The binder covers a mostly helical surface of a TipAS antibiotic-recognition domain-containing protein from Bacillus, where aromatic and aliphatic side chains mix with polar and charged ones. The binder itself is a helical miniprotein of 87 residues. All structures and binding outcomes here are computed, and none comes from an experiment.

Target sequence: MSKQELAAFSKAMHATFRKLAELRHGSPESAEAQAVIKEWYDLLNRIGTYSLEAFKGLGQLYVDDERFTKTIDAYGEGLAVFMRDAMAAYAENHAK

Starting binder: MSKKEKRKKKLEKELEFLEELLEEFKEEMEGFDKSNESREELLGFAGVLMFFFQQALEVFKGEPEFREKLKKIMDEFFELADKLLEQ

The two are predicted to dock like this:
């Protein structure tokens, strides 16, 4: 991955996480939250390959490893838990 | 080259990539001036590293030698990230 691609991913990830932080006090299953989670899912799949099952597992990692939690919660306390719940809901709603 | 050797070489390249990313992150941390813009740029970089750590944890499943090396890289990264977050 080029330095330009890393910078673009970083900027997009920041914007997505800031949006999710603004929504974190509401329902993770709301249409607004799910639309932003779709942005996150699409962003990850631009530079990797994530099945819906893998995406759900990634969300669980955010809360199972306190070091990931701490870094994510820098955007807003409770964001990691909110994202875990929203990512799980996204994966379940789109599973076949 | 055997199937085992090809797989091991691929895992070594993945580990080398993560080490290179960590070194770049350390260089950015040395230039950190505590401005909100500099902090946000480093948090973005940290997110990229966490993404690749998550992938590596799955790829190295069942590979204790590589998981040990990954653990050392992750430990060093999170020590640096703690300094960033304490600011």
């Amino acid at each position: 991955m080029s330095k330009q691609e890393l910078a673009a991913f970083s900027k997009a990830m920041h914007a997505t996480f800031r949006k999710l932080a603004e929504l974190r006090h509401g329902s993770p299953e709301s249409a607004e939250a799910q639309a932003v989670i779709k942005e996150w899912y699409d962003l990850l799949n631009r530079i990797g390959t994530y099945s819906l099952e893998a995406f759900k597992g990634l969300g669980q990692l955010y809360v199972d490893d306190e070091r990931f939690t701490k870094t994510i919660d820098a955007y807003g306390e409770g964001l990691a838990v909110f994202m875990r719940d929203a990512m799980a809901a996204y994966a379940e709603n789109h599973a076949k | 080259m055997s199937k085992k050797e090809k797989r091991k070489k691929k895992l070594e390249k993945e580990l080398e990539f993560l080490e290179e990313l960590l070194e770049e992150f350390k260089e950015e941390m040395e230039g950190f001036d505590k401005s909100n813009e500099s902090r946000e740029e480093l948090l973005g970089f940290a997110g990229v590293l966490m993404f690749f750590f998550q992938q590596a944890l799955e790829v190295f499943k069942g590979e204790p030698e590589f998981r040990e090396k990954l653990k050392k890289i992750m430990d060093e990264f999170f020590e640096l990230a703690d300094k960033l977050l304490e600011q």

The starting design is the first lead, though it has no reliable modelled position on the target. Each step swaps binder residues in the current lead and is compared with it.

Step 1 puts asparagine in place of Phe45 and arginine in place of Glu58, both on the binder's second helix. The pair scores above the start and becomes the current lead. The binder now settles on the target, with Asn45 grazing target Ser10 and Arg58 grazing target Ala54. Such faint contacts do little to explain the gain, and neither swap can be credited alone.

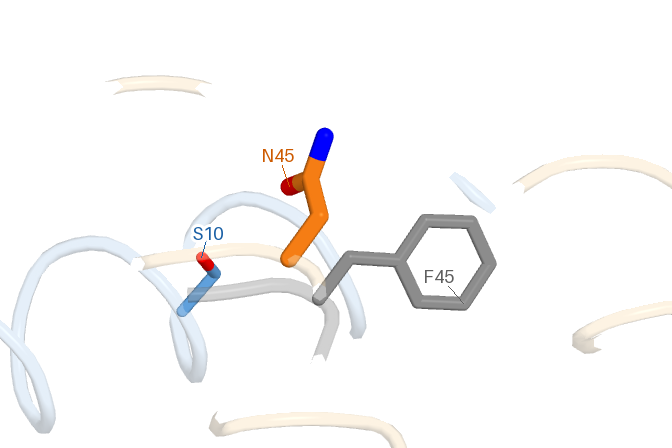
Asparagine in place of binder Phe45 near target Ser10, with the old side chain gray, the new one orange and target residues blue. Dashes in these pictures mark polar contacts in a single prediction; the text goes by what most predictions agree on, which may be fewer bonds.

Step 2, leucine in place of Asn45, scores level with the lead and is not kept. Leucine skims target Ser10 just as asparagine does. The backbone of binder Gly44 gains a hydrogen bond to that serine, while binder Phe52 leaves target Ile47. Position 45 apparently need not be polar.

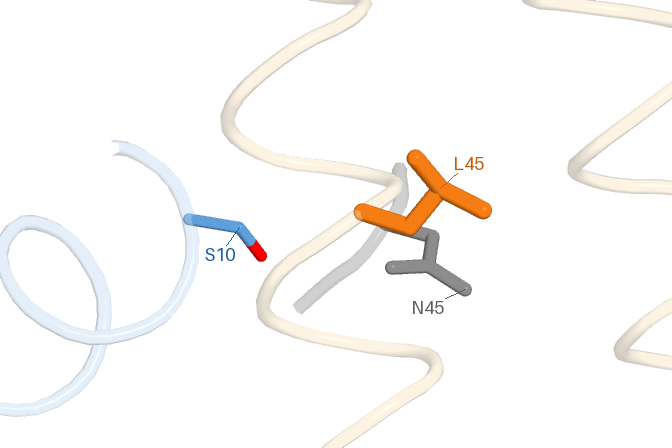
Leucine in place of binder Asn45, beside target Ser10.

In step 3, tyrosine in place of Gln55 leaves predicted binding essentially unchanged, so glutamine stays. Light contact with target Ile47, Gly48 and Tyr50 gives way to firmer packing against Tyr50, but pairing the two rings seems to add little.

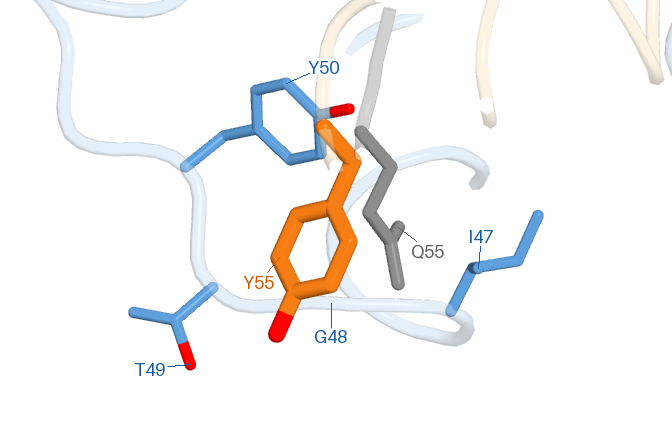
Tyrosine in place of binder Gln55, with target Ile47, Gly48, Thr49 and Tyr50.

Step 4 combines tyrosines in place of Val48 and Met50 with leucine in place of Ala81. It is predicted to diminish binding and is dropped. In the lead, Val48 rests against target Leu6, Phe9 and Ser10, Met50 lies on target Phe68 and Thr71, and Ala81 just reaches Thr71. All three replacements are larger, so crowding may be why the variant has no dependable placement.

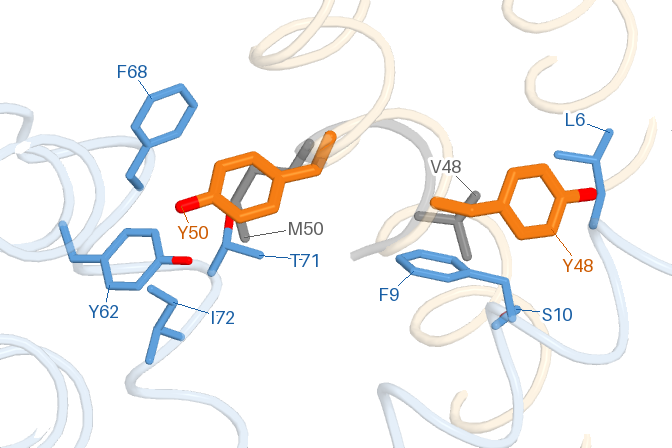
Tyrosines in place of binder Val48 and Met50, among target Leu6, Phe9, Ser10, Phe68 and Thr71.

Step 5 brings isoleucine in place of Phe17, methionine in place of Arg58 and tyrosine in place of Phe78. This set scores below the lead and is discarded. Phe17, on the first helix, has no consistent target contact in the lead, Arg58 brushes target Ala54, and Phe78, on the third helix, leans on target Arg67 and Phe68. The variant's position is uncertain, leaving the cause open.

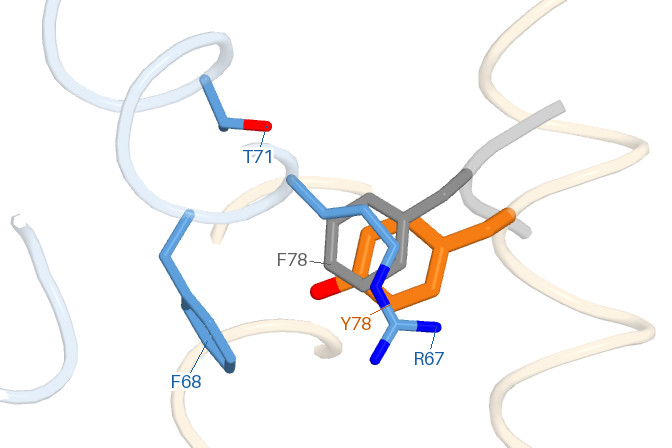
Tyrosine in place of binder Phe78, with target Arg67, Phe68 and Thr71.

With alanine in place of Met50, leucine in place of Phe52 and methionine in place of Phe78, step 6 scores far below the lead and is set aside. The swaps shorten the side chain that meets target Phe68 and Thr71, and remove the rings lying against target Met1 and Ile47 and against Arg67 and Phe68. Thinning several hydrophobic contacts at once plausibly explains why no clear binding arrangement remains.

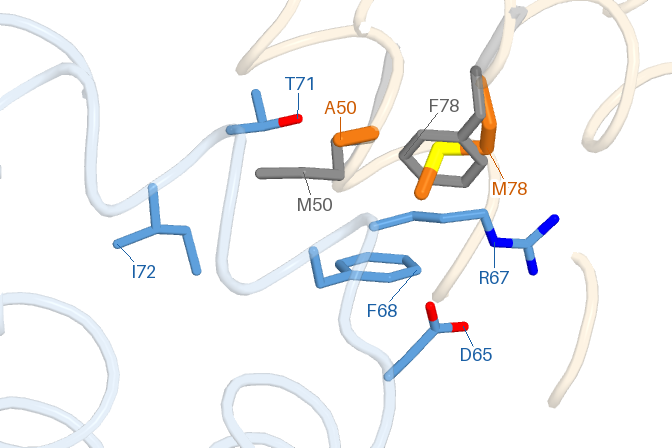
Methionine in place of binder Phe78 and alanine in place of Met50, laid onto the earlier design's pose by target Arg67, Phe68, Thr71 and Ile72.

Step 7, lysine in place of Gln54, is predicted to diminish binding sharply, and the lead is unchanged. Glutamine sits against target Leu58 and Leu61, whereas the lysine variant cannot be placed reliably. A long, charged side chain is probably hard to accommodate against these leucines.

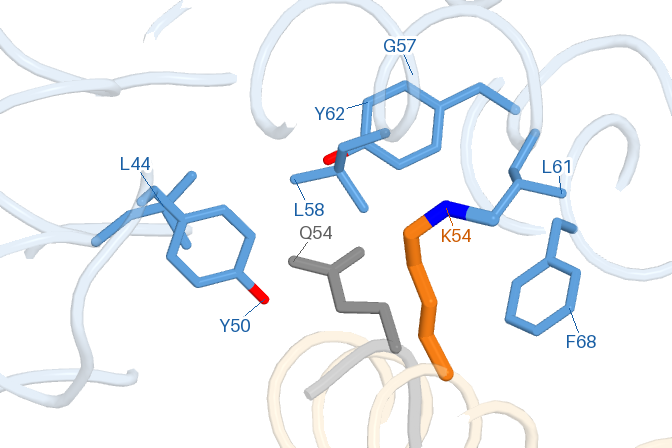
Lysine in place of binder Gln54, with target Leu58, Leu61, Tyr62 and Phe68.

Step 8 tries glutamine in place of Glu40, asparagine in place of Val48 and tryptophan in place of Phe51. The result scores below the lead and is not retained. Glu40 only grazes target His14 in the lead, but Val48 meets target Leu6, Phe9 and Ser10, and Phe51 nestles among target Phe9, Leu44, Ile47 and Tyr50. Polarity at 48 or bulk at 51 could account for the variant's unsettled position.

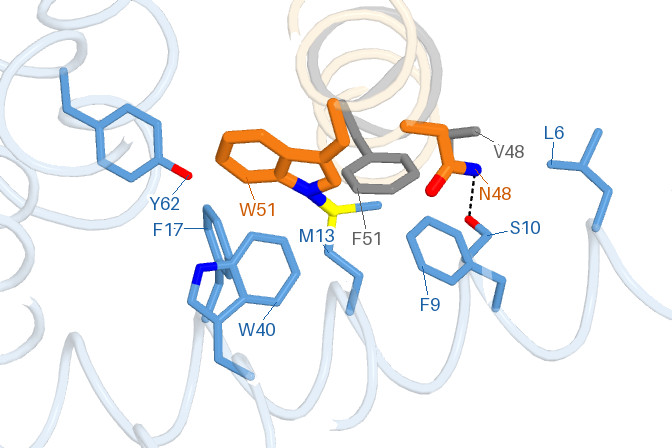
Tryptophan in place of binder Phe51 and asparagine in place of Val48, near target Leu6, Phe9, Met13 and Trp40.

Alanine in place of Leu43, asparagine in place of Phe51 and glycine in place of Asp82 make up step 9, which is predicted to diminish binding and is abandoned. The swaps remove the leucine resting on target Ala74, the ring at 51 and a salt bridge to target Lys70. Glycine may also loosen the third helix. With no trustworthy complex, these effects cannot be separated.

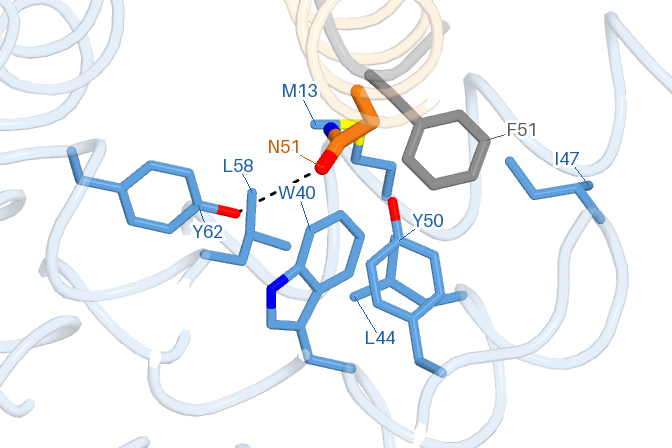
Asparagine in place of binder Phe51, with target Leu44, Ile47, Tyr50 and Leu58.

Step 10 puts aspartate in place of Phe78 and scores about even with the lead, so phenylalanine remains. Aspartate gives up target Phe68 but keeps Arg67 and forms a salt bridge with Lys70. Binder Gln54 and Leu57 pick up Phe68, and Gln55 hydrogen-bonds to target Tyr50, while binder Phe51 loses Tyr50 and Phe52 loses target Ile47. The trades seem to cancel, suggesting that an acid can stand in for a ring beside this basic patch.

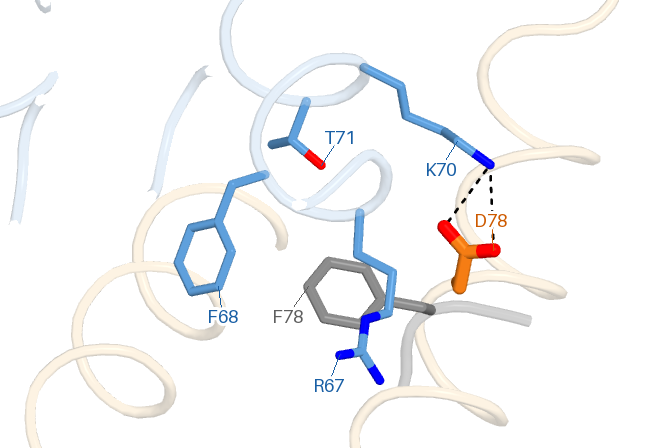
Aspartate in place of binder Phe78, with target Arg67, Phe68, Lys70 and Thr71.

Step 11 has tyrosine in place of Phe53, valine in place of Leu57 and methionine in place of Leu85. It scores below the lead and goes no further. In the lead, Phe53 skims target Phe68, Leu57 has no lasting target contact, and Leu85 lies against target Lys70. These modest contacts do not explain why the modelled placement becomes unreliable.

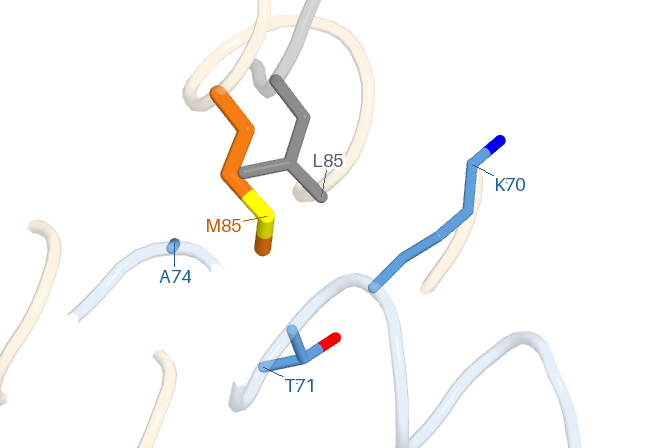
Methionine in place of binder Leu85, with target Lys70, Thr71 and Ala74.

In step 12, tryptophan in place of Val48 is predicted to diminish binding, so valine is kept. Valine fits against target Leu6, Phe9 and Ser10, while the tryptophan variant finds no convincing fit. Together with the earlier variants carrying tyrosine or asparagine here, this suggests a site for a compact, nonpolar side chain.

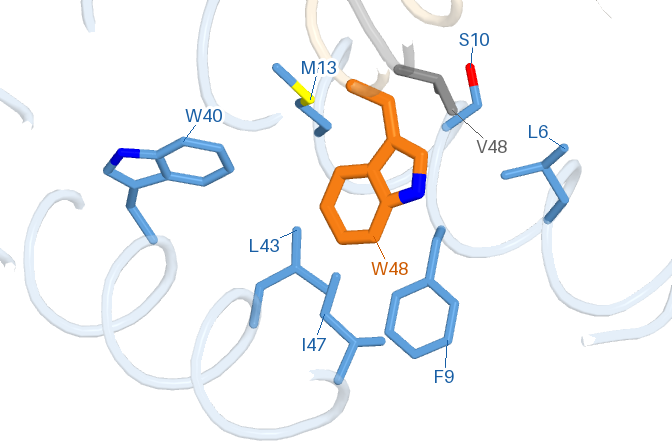
Tryptophan in place of binder Val48, among target Leu6, Phe9, Ser10 and Met13.

Step 13 uses alanine in place of Gly44, lysine in place of Arg58 and leucine in place of Phe78. It scores far below the lead and is rejected, its position on the target left uncertain. Gly44 passes close to target Ser10, His14 and Tyr75, where even a methyl group might intrude. The contacts of Arg58 with target Ala54 and of Phe78 with target Arg67 and Phe68 are also at stake, so no single swap takes the blame.

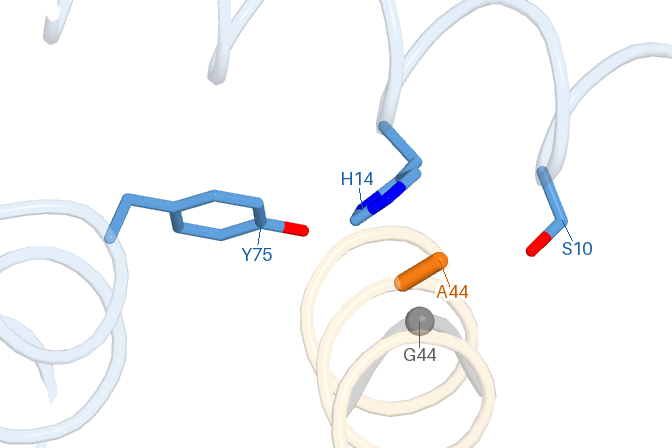
Alanine in place of binder Gly44, with target Ser10, His14 and Tyr75.

Step 14, glycine in place of Gln54, is predicted to boost binding greatly and gives the new lead. Where glutamine presses on target Leu58 and Leu61, glycine only lightly meets Leu61 and Phe68. The gains come nearby: binder Phe51 now reaches target Met13 and Trp40, and binder Phe52 reaches target Phe9. Glycine usually costs helix stability, but removing the side chain probably lets this helix sit closer, which also fits the poor result with lysine.

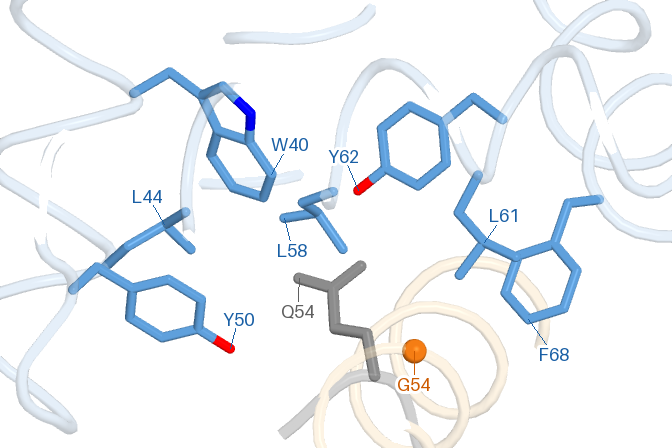
Glycine in place of binder Gln54, with target Leu58, Leu61, Tyr62 and Phe68.

Step 15, histidine in place of Met50, scores far below the current lead and is not adopted. Histidine keeps methionine's contacts with target Phe68, Thr71 and Ile72 and adds Tyr62. Elsewhere, binder Leu21, Asn45 and Phe53 gain contacts with target Leu6, Ser10 and Phe68 respectively, while binder Leu43 loses target Ala74 and Phe52 loses Leu6. The contacts alone do not explain so large a drop, but a rigid, polar ring may suit this greasy patch less well than flexible methionine.

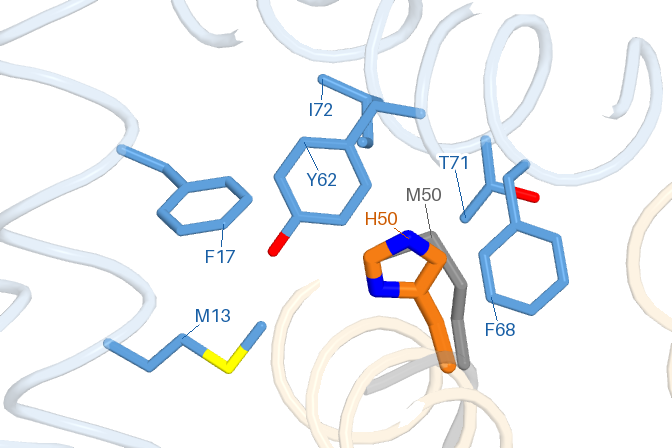
Histidine in place of binder Met50, with target Tyr62, Phe68, Thr71 and Ile72.

Step 16 joins glutamate in place of Phe51, isoleucine in place of Phe53 and lysine in place of Gln55. The trio is predicted to boost binding and takes over as lead. Glu51 keeps target Met13 and Trp40, gives up the ring's other contacts, and hydrogen-bonds to target Tyr62. Lys55 trades a hydrogen bond with target Tyr50 for one with the backbone of Ile47, and lies along Gly48. Ile53 grazes target Phe68 as before.

Binder Gly44 and Asn45 also gain backbone hydrogen bonds to target Ser10, and binder Leu43 reaches target His14, while binder Phe52 and Met74 lose target Phe9 and Phe68 respectively. The new hydrogen bonds may outweigh the lost packing, though the credit belongs to the three swaps jointly.

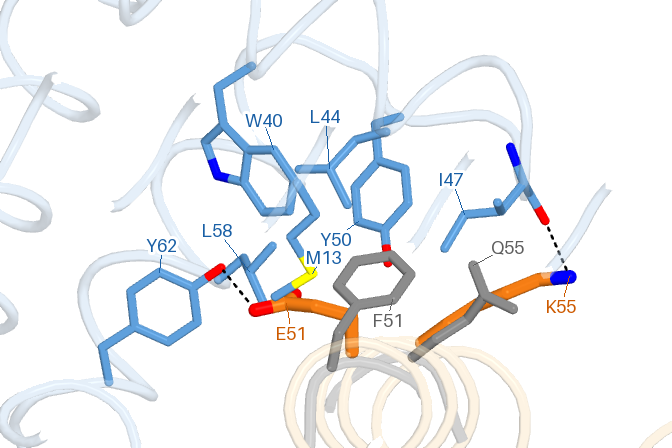
Glutamate in place of binder Phe51 and lysine in place of Gln55, with target Met13, Trp40, Ile47 and Tyr62.

Step 17, valine in place of Glu24 and serine in place of Met50, scores far below the lead and is not carried forward. The variant lacks a well-defined position on the target. Glu24 has no regular target contact, so the likelier cause is that small, polar serine cannot cover target Phe68, Thr71 and Ile72 as methionine does.

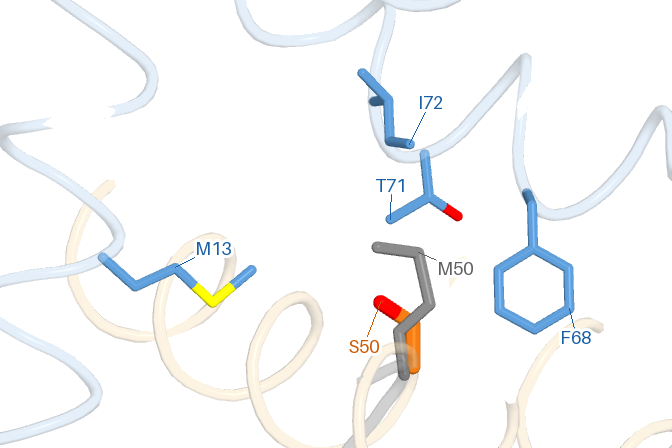
Serine in place of binder Met50, with target Met13, Phe68, Thr71 and Ile72.

The best design is the lead from step 16, carrying Asn45, Glu51, Ile53, Gly54, Lys55 and Arg58. It scores far above the start, and its interface is predicted with confidence.

Final binder: MSKKEKRKKKLEKELEFLEELLEEFKEEMEGFDKSNESREELLGNAGVLMEFIGKALRVFKGEPEFREKLKKIMDEFFELADKLLEQ

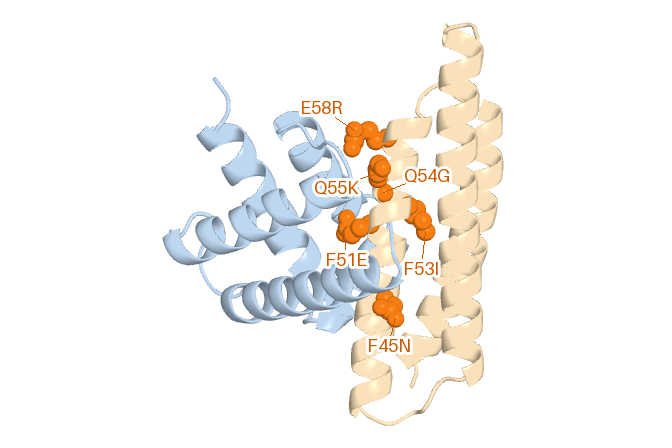
The whole final complex, with the target pale blue, the binder pale orange and side chains that differ from the start as orange spheres.

The predictions favor a binder whose second helix lies close to the target and carries most of the interface. The clearest preferences are glycine at binder position 54, compact valine at 48 against target Phe9 and Ser10, and methionine at 50 against target Phe68, Thr71 and Ile72. Binder Leu43, Phe52 and Leu57 extend the hydrophobic contact, and Gly44 sits by target Ser10, though none of these is tested alone.

The favored design also pairs polar groups with specific partners: binder Glu51 with target Tyr62, Asn45 with target Ser10, Glu40 with target His14 and Arg18, and Lys55 and Arg58 with the target backbone at Ile47 and Thr49. On the third helix, binder Asp75 and Asp82 form salt bridges with target Arg67 and Lys70. Binder positions 45, 55 and 78 each tolerate a quite different side chain in the earlier lead. The predictions argue against long side chains at 54, bulky rings at 48, and polar or shortened replacements for methionine at 50.